The target is the pyrroloquinoline quinone biosynthesis protein PqqD from Gammaproteobacteria; the chain shown may be one domain of it.

Target sequence: MNYIDSVYEKYSDLTALPCYRKARKDGNFLIVMNDSLEIFYLTGVAKDIVEFIASGLKVGNLYKKLQEEYEVDPTTLKSDLLSFIKEMQWKSILSLKV

Starting binder, the first parent sequence: MEVEFDPKVSLKDAMELIEAHKNGDDEKAIKLFREYVKKYGKNAEAFYNIFKQIYKYAKNKEERKRAKKILKEFKKLLEEYQ

Here is the predicted structure of the unmutated complex.
């Protein structure tokens, strides 16, 4: 088991939930306002992830859904997903819960 | 994975570029990107980065091939500006 896989497994049972104040679709973009009134513009896979977790979704199930939607290397997807989750937490767009 | 779009360029311009590619009109996408390099200079890299993600997260081999071709053209245009 490589380093990325072992770090990812610590996250797989956590539930990702939105914590932004509001979001609006505008064509190919999701426009998100966090609780600090900062505005973020998400498109592509980033937009899809935030939409997929709208009602809460385990990170492990999010990973599986992304594998089905996209043709991407498993280790690459895990690494990218971990980085994305960290950034979205930092930006107060999503949170993780047990 | 790119988590935000660069606010130094117009959202409308990004949408028009993405829509041209989605409609299969990559000639228009390349023409638009050429105009955006002139309009935004180095900041046009924001549009290139969107297409890097389209390539990385292509849904199938055909979409990946199209995205790769358009990325090559966008890279040439950015290099010509430099």

Every structure and every effect on binding described here is computed by models rather than measured, so experiments might tell a different story.

## Ala58→Pro

Ala58 of the binder sits in the loop between helices 3 and 4. Its backbone hydrogen-bonds with the backbone of the target's Glu71, while its small side chain adds little. Nearby, the binder's Arg64 holds the same Glu71 through a salt bridge and a hydrogen bond to its backbone. Is Ala58→Pro likely to be harmful to binding?

No, it is predicted to be beneficial, by a clear margin. The backbone hydrogen bond survives, and the proline side chain now rests against Glu71. Arg64 loses its salt bridge in the model but keeps its hydrogen bond to the Glu71 backbone. A likely reason for the gain is the extra nonpolar surface that the proline ring lays on Glu71. Pro58 is carried forward into the parent sequence.

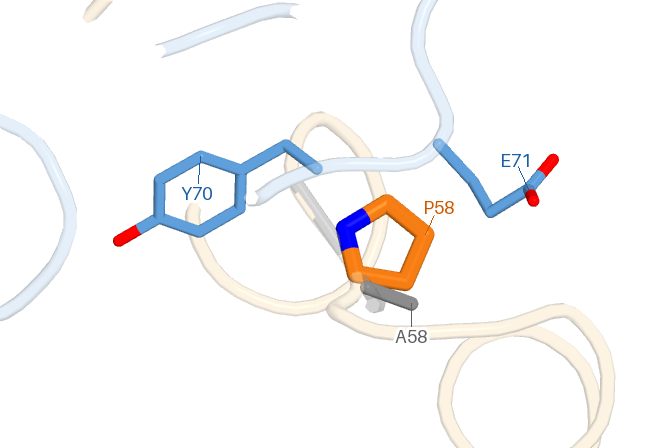
Ala58→Pro beside target residues Tyr70 and Glu71, with the old side chain in gray, the new one in orange and the target in blue. Each close-up shows one of several predicted models, with close polar atoms joined by dashes; a bond that most other predictions lack is treated as absent in the text.

## Glu19→Asp

Glu19 lies on helix 1 of the binder and hydrogen-bonds to Asn28 of the target. Aspartate has the same charge on a side chain one carbon shorter. Does the Glu19→Asp design represent an improvement in predicted binding to the target?

No; predicted binding is neither better nor worse. Asp19 makes the same hydrogen bond to the target's Asn28. Presumably the shorter acid still reaches, and nothing else of note changes. The parent sequence stays as it was, with Glu19.

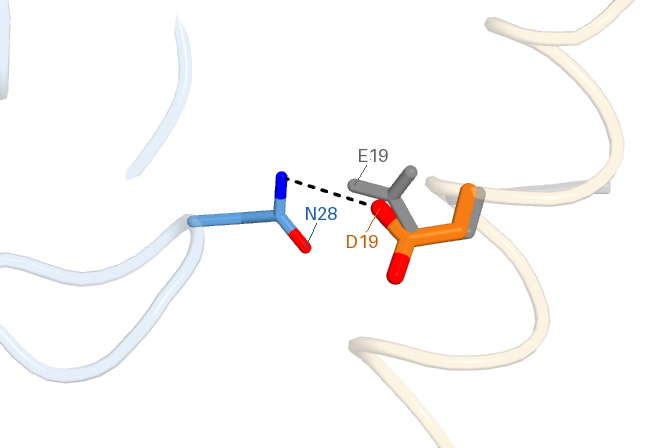
Glu19→Asp beside target residue Asn28.

## Gln53→Ile

Gln53 is on helix 3 of the binder. It lies against Gly44 and Val45 of the target, and its side chain hydrogen-bonds to the backbone of Val45. Isoleucine is similar in bulk but entirely nonpolar. Does the Gln53→Ile design bind the target less well than the parent sequence?

Yes, far less well, according to the prediction. Ile53 only grazes Gly44 and Val45, and the binder's Pro58 also loses its contact with Glu71. The most likely cost is the hydrogen bond: a hydrocarbon side chain cannot replace it. The change is dropped.

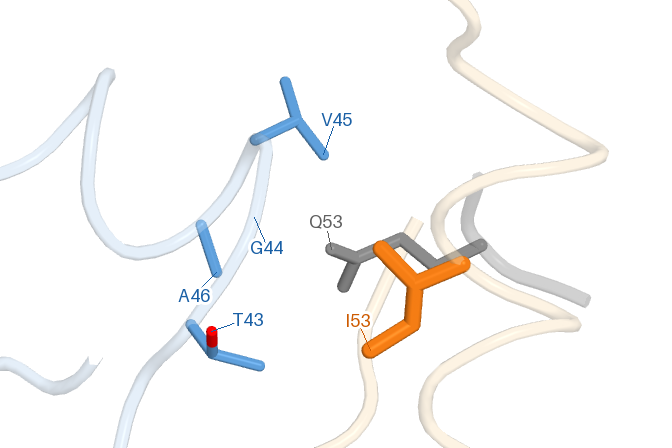
Gln53→Ile beside target residues Thr43, Gly44, Val45 and Ala46.

## Phe5→Trp

Phe5 is in the loop that leads into the binder's helix 1. Its ring lies against Phe29 and Tyr41 of the target, and its backbone hydrogen-bonds with the backbone of Tyr41. Tryptophan is also aromatic, but larger. Which direction does the predicted affinity for the target move with Phe5→Trp?

Downward, by a plain amount. Trp5 still covers Phe29 and Tyr41, but the backbone hydrogen bond with Tyr41 is gone. The binder's Val3 picks up a contact with Leu42, which does not appear to make up for it. Perhaps the bulkier ring fits only if the loop moves slightly away. Phe5 stays.

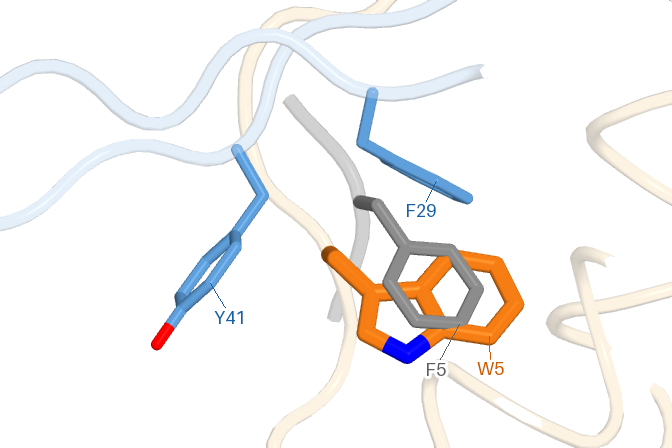
Phe5→Trp beside target residues Phe29 and Tyr41.

## Gln53→Arg

The parent sequence still has Gln53, with its contacts to Gly44 and Val45 and its side-chain hydrogen bond to the Val45 backbone. Arginine, unlike isoleucine, is polar and able to hydrogen-bond. Would you be able to tell whether Gln53→Arg damages the interface between this binder and the target?

Yes, predicted binding likely suffers, though the drop is smaller than with isoleucine. Arg53 gives up both the packing and the hydrogen bond, and touches only Thr43, lightly. Polarity alone does not seem to be enough here; the longer, charged side chain appears to suit the spot less well than glutamine. Gln53 is kept.

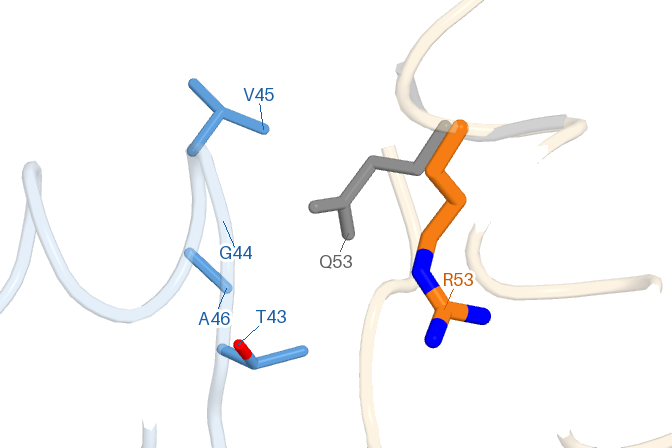
Gln53→Arg beside target residues Thr43, Gly44, Val45 and Ala46.

## Pro58→Val

Pro58, now part of the parent sequence, hydrogen-bonds through its backbone to the backbone of Glu71 and lies against that residue. Valine is also nonpolar, but has no ring. Is Pro58→Val likely to be harmful to binding?

Yes, it is predicted to be harmful, to a plain degree. Val58 keeps the backbone hydrogen bond but loses the packing against Glu71, the same contact that appeared when proline came in. The whole binder also shifts: its Glu2 gains a salt bridge with Lys91 but comes close to the like-charged Glu87, Met15 reaches Tyr41, Val3 leaves Glu87 and Met88, and Glu4 leaves Phe40. The lost contact with Glu71 is a reasonable explanation, but the shift makes it uncertain. Proline remains.

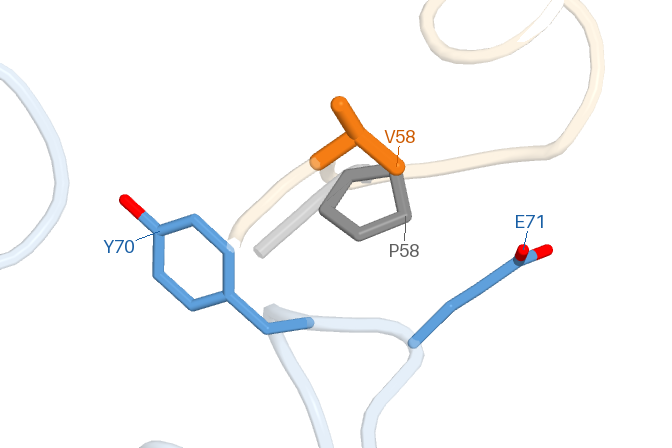
Pro58→Val beside target residues Tyr70 and Glu71.

## Asn60→Asp

Asn60 sits at the end of the same loop and makes only slight contact with the target's Glu71. Aspartate is nearly the same size but brings a negative charge toward a residue that is already negative. Does the Asn60→Asp design represent an improvement in predicted binding to the target?

No, but it is not a regression either; the prediction is about level. Asp60 grazes Glu71 just as Asn60 does. The contact is probably too slight for the added charge to matter much. The parent sequence is unchanged.

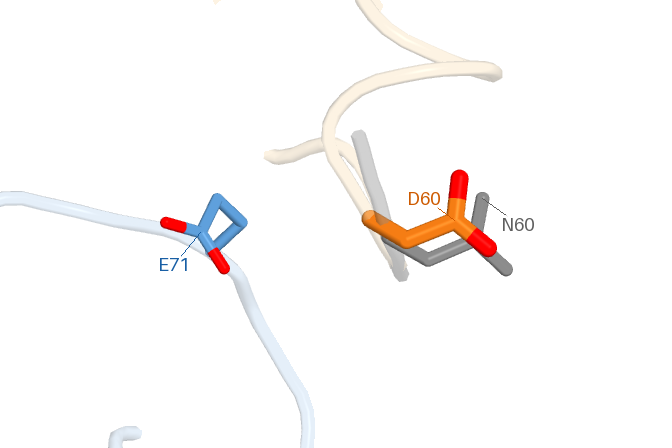
Asn60→Asp beside target residue Glu71.

## Tyr57→Glu

Tyr57 opens the loop after the binder's helix 3. It lies among Val45, Tyr70, Val72, Leu77 and Asp80 of the target, and hydrogen-bonds to Asp80. Glutamate is polar, negatively charged and has no ring. Does the Tyr57→Glu design bind the target less well than the parent sequence?

Yes, far less well in the prediction. The model does not settle on a reliable bound arrangement, so no new contacts can be read. The likely reason is that a charged side chain is a poor substitute for an aromatic ring among largely nonpolar neighbors. Tyr57 stays.

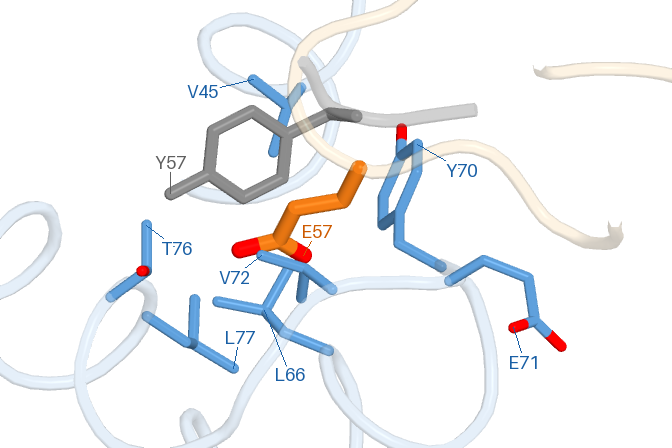
Tyr57→Glu, laid onto the earlier design's pose, beside target residues Val45, Leu66, Tyr70, Glu71, Val72, Thr76 and Leu77.

## Arg64→Asn

Arg64, on the binder's helix 4, reaches the target with its side chain, which hydrogen-bonds to the backbone of Glu71. Asparagine can also hydrogen-bond, but it is much shorter and uncharged. Which direction does the predicted affinity for the target move with Arg64→Asn?

Downward, and by a large amount. Here too the binding pose is too uncertain for its contacts to be trusted. Asparagine is probably too short to reach the Glu71 backbone from this position. Arg64 is retained.

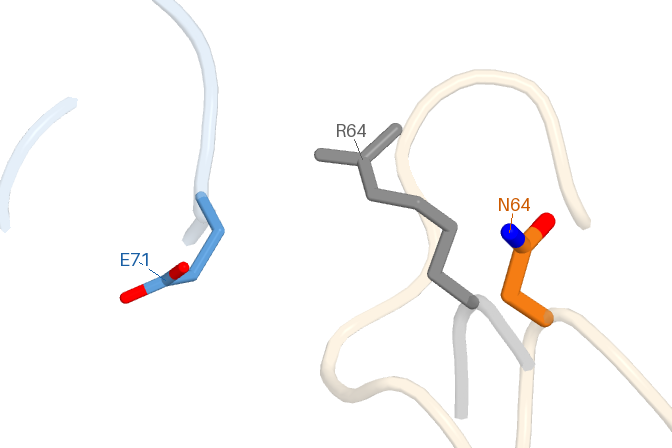
Arg64→Asn beside target residue Glu71.

## Leu11→Ala

Leu11 is on helix 1 of the binder and lies against Phe29 and Tyr41 of the target. Alanine keeps the nonpolar character but removes most of the side chain. Would you be able to tell whether Leu11→Ala damages the interface?

Yes, predicted binding likely suffers, and heavily. Ala11 still touches both Phe29 and Tyr41, but the binder's Ile18 loses its contact with Phe29. A new hydrogen bond from Lys22 to Asn28 does not offset the loss. The likely reason is size: alanine covers less of the two aromatic rings. Leu11 is kept.

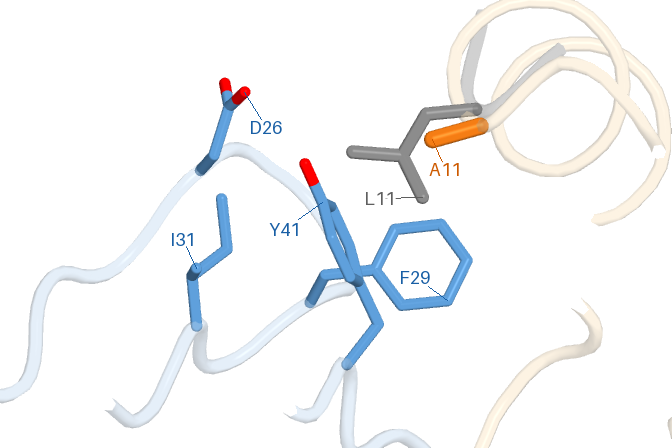
Leu11→Ala beside target residues Asp26, Phe29, Ile31 and Tyr41.

## Lys61→Phe

Lys61, at the start of the binder's helix 4, only brushes Glu71 of the target. Phenylalanine swaps its positive charge for an aromatic ring. Is Lys61→Phe likely to be harmful to binding?

Yes, it is predicted to be harmful, to a plain degree. Phe61 touches Glu71 no more than lysine does, but the binder shifts as a whole. Its Met1 leaves Val45, Ile49 and Asp80, while Val3 moves onto Met33 and Leu37 and Phe5 onto Arg24. The lost Met1 contacts may account for the drop, but the contacts do not show why a change at position 61 moves the binder. Lys61 stays.

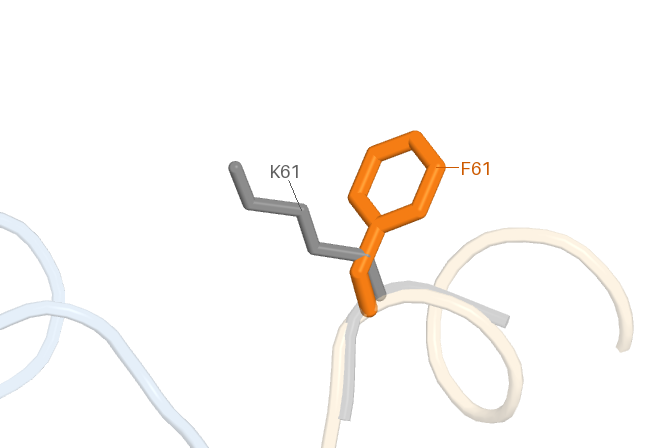
Lys61→Phe, with the old binder laid onto the new pose and no target residue close enough to be drawn.

## Gln53→Ile with Asn60→Leu

Two changes come together. Gln53 lies against Gly44 and Val45 and hydrogen-bonds through its side chain to the Val45 backbone; Asn60 makes slight contact with Glu71. Both new side chains are nonpolar. Does this double design represent an improvement in predicted binding?

No, it is a large regression. No dependable bound pose emerges, so the new contacts remain unknown. Gln53→Ile alone is already predicted to be far worse, which may be explanation enough. What Asn60→Leu contributes cannot be separated out. Neither change is carried forward.

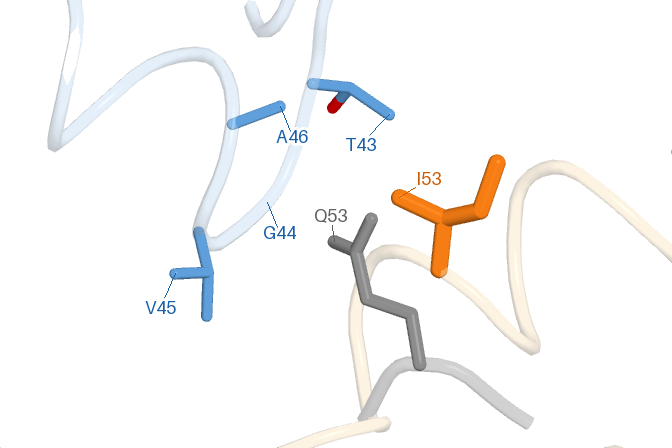
Gln53→Ile, from the double design, beside target residues Thr43, Gly44, Val45 and Ala46.

## Lys56→Trp with Lys61→Asn

Lys56, on the binder's helix 3, forms a salt bridge with Asp80 of the target. Lys61 only brushes Glu71. Both changes remove a positive charge. Does this double design bind the target less well than the parent sequence?

Yes, far less well in the prediction, and the model gives no trustworthy pose to inspect. Tryptophan is uncharged and cannot form the salt bridge with Asp80, which is a plausible part of the cost. Still, the two changes are made together, so neither can be blamed on its own. Both lysines stay.

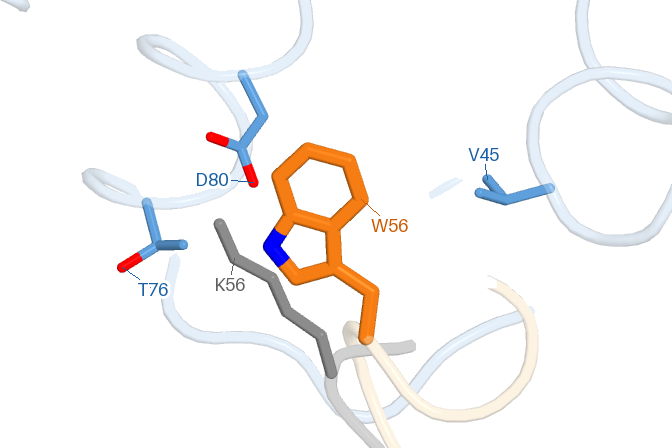
Lys56→Trp, from the double design, laid onto the earlier design's pose beside target residues Val45, Thr76 and Asp80.

## Pro7→Tyr with Lys61→Tyr

Pro7, just ahead of the binder's helix 1, lies against Tyr41 of the target. Lys61 again makes its slight contact with Glu71. Both become tyrosine. Which direction does the predicted affinity for the target move?

Downward, by a large amount. Yet Tyr7 still lies against Tyr41, and Tyr61 still brushes Glu71. The contacts do not explain the result, nor do they show which change does more of the harm. The parent sequence keeps Pro7 and Lys61.

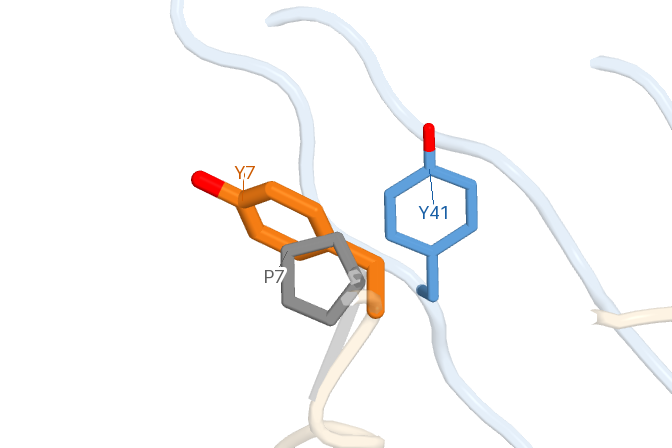
Pro7→Tyr, from the double design, beside target residue Tyr41.

## Glu2→Tyr with Lys56→Arg

Glu2, near the start of the binder, barely reaches Ala46 of the target. Lys56 forms its salt bridge with Asp80. One change replaces an acid with an aromatic residue; the other swaps one positive side chain for another. Would you be able to tell whether this pair damages the interface?

No, it likely benefits binding, by a clear predicted margin. Tyr2 now lies against Leu42, Phe84, Glu87, Met88 and Lys91, and Arg56 keeps the salt bridge with Asp80. Met1 adds a contact with Leu81, and the Gln53 side chain now hydrogen-bonds to the backbone of Thr43. Val3 leaves Glu87 and Met88, and Glu4 leaves Phe40. Tyr2's broad new contact is the more visible gain, though the pair is not tested apart. Both changes join Pro58 in the parent sequence.

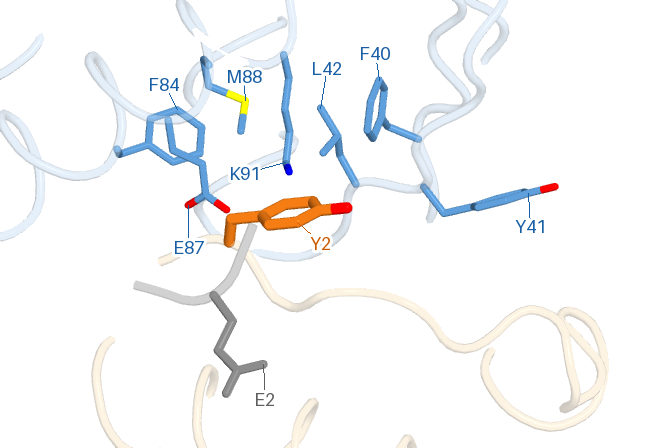
Glu2→Tyr, from the double design, beside target residues Phe40, Tyr41, Leu42, Phe84, Glu87, Met88 and Lys91.

## Lys59→Tyr

Lys59 is in the loop between helices 3 and 4. It forms a salt bridge with Glu69 of the target and lies against Tyr70. Tyrosine could stack on Tyr70 but has no positive charge. Is Lys59→Tyr likely to be harmful to binding?

Yes, it is predicted to be very harmful. The model finds no pose firm enough to show what Tyr59 touches. The lost salt bridge with Glu69 is the likeliest cause. Lys59 stays.

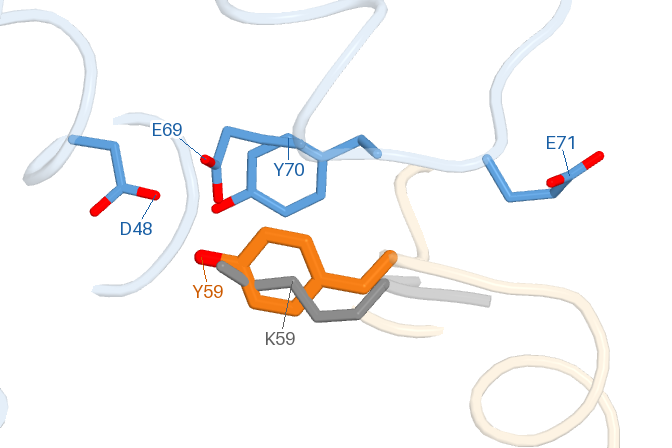
Lys59→Tyr, laid onto the earlier design's pose, beside target residues Asp48, Glu69, Tyr70 and Glu71.

## Met15→Asn

Met15, on helix 1 of the binder, lies against Asp26, Gly27, Asn28 and Phe29 of the target. Asparagine is shorter and polar, so it trades greasy surface for the ability to hydrogen-bond. Does the Met15→Asn design represent an improvement in predicted binding to the target?

Yes, a clear improvement. The Asn15 side chain hydrogen-bonds to Asp26 and Asn28, including their backbones, and still lies against Gly27 and Phe29. Elsewhere, Leu11 reaches Asp26, Lys22 hydrogen-bonds to Asn28, and Lys59 adds a salt bridge with Asp48. The likely reason is that a polar side chain suits this polar stretch of the target better than methionine does. Asn15 enters the parent sequence.

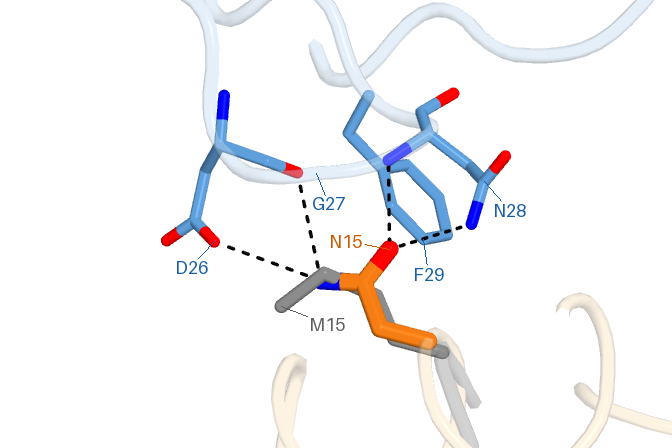
Met15→Asn beside target residues Asp26, Gly27, Asn28 and Phe29.

## Glu4→Tyr

Glu4, in the binder's first loop, now makes only slight contact with Lys91 of the target. Tyrosine is larger, aromatic and uncharged. Does the Glu4→Tyr design bind the target less well than the parent sequence?

No, just as well, by the prediction. Tyr4 has no lasting contact with the target, while Gln53 gains one with Gly44. Glu4 was contributing little, so there is probably little to lose. The parent sequence keeps Glu4.

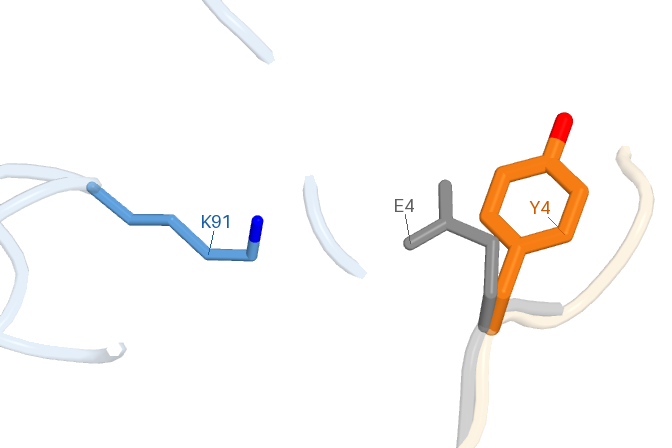
Glu4→Tyr beside target residue Lys91.

## The best design and what this target wants

The best design carries Glu2→Tyr, Met15→Asn, Lys56→Arg and Ala58→Pro, and is predicted to bind far better than the starting binder.

Final binder: MYVEFDPKVSLKDANELIEAHKNGDDEKAIKLFREYVKKYGKNAEAFYNIFKQIYRYPKNKEERKRAKKILKEFKKLLEEYQ

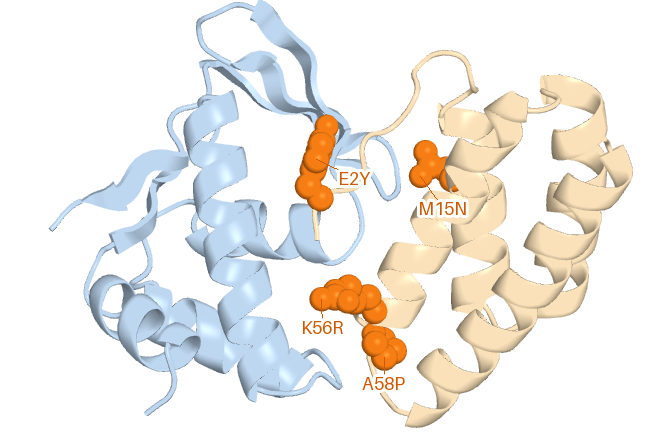
The whole final complex, with the target in pale blue, the binder in pale orange and the side chains that differ from the start as orange spheres.

The predictions favor a binder that matches each patch of this target with its own chemistry. Around the target's Phe29 and Tyr41, they favor nonpolar side chains of the right size: Phe5 and Leu11 do well, while a larger Trp5 or a smaller Ala11 does worse. Met1 and Tyr2 cover a second greasy patch that includes Leu42, Leu81, Phe84 and Met88, although Tyr2 was only tried together with Arg56.

Along Asp26 to Asn28, polar side chains are favored. Asn15 outdoes methionine, and either acid serves at position 19.

Position 57 calls for an aromatic ring that can also hydrogen-bond, and tyrosine supplies both; an acid there is strongly disfavored. Position 53 favors glutamine over both isoleucine and arginine. In the loop, Pro58 is favored over alanine and valine.

Positive charge matters near the target's acids: Lys59 faces Asp48 and Glu69, and position 56 faces Asp80, where lysine and arginine both make the salt bridge. Arg64 needs its reach to the Glu71 backbone.

Positions 4 and 60 look tolerant of the single changes tried. Position 61 is less forgiving than its slight contact suggests: phenylalanine alone is predicted to hurt, while tyrosine and asparagine there were tried only alongside other changes. What the predictions advise against, then, is trimming or overfilling the aromatic patch, giving up side-chain hydrogen bonds to the target's backbone, and removing positive charge that faces its acids.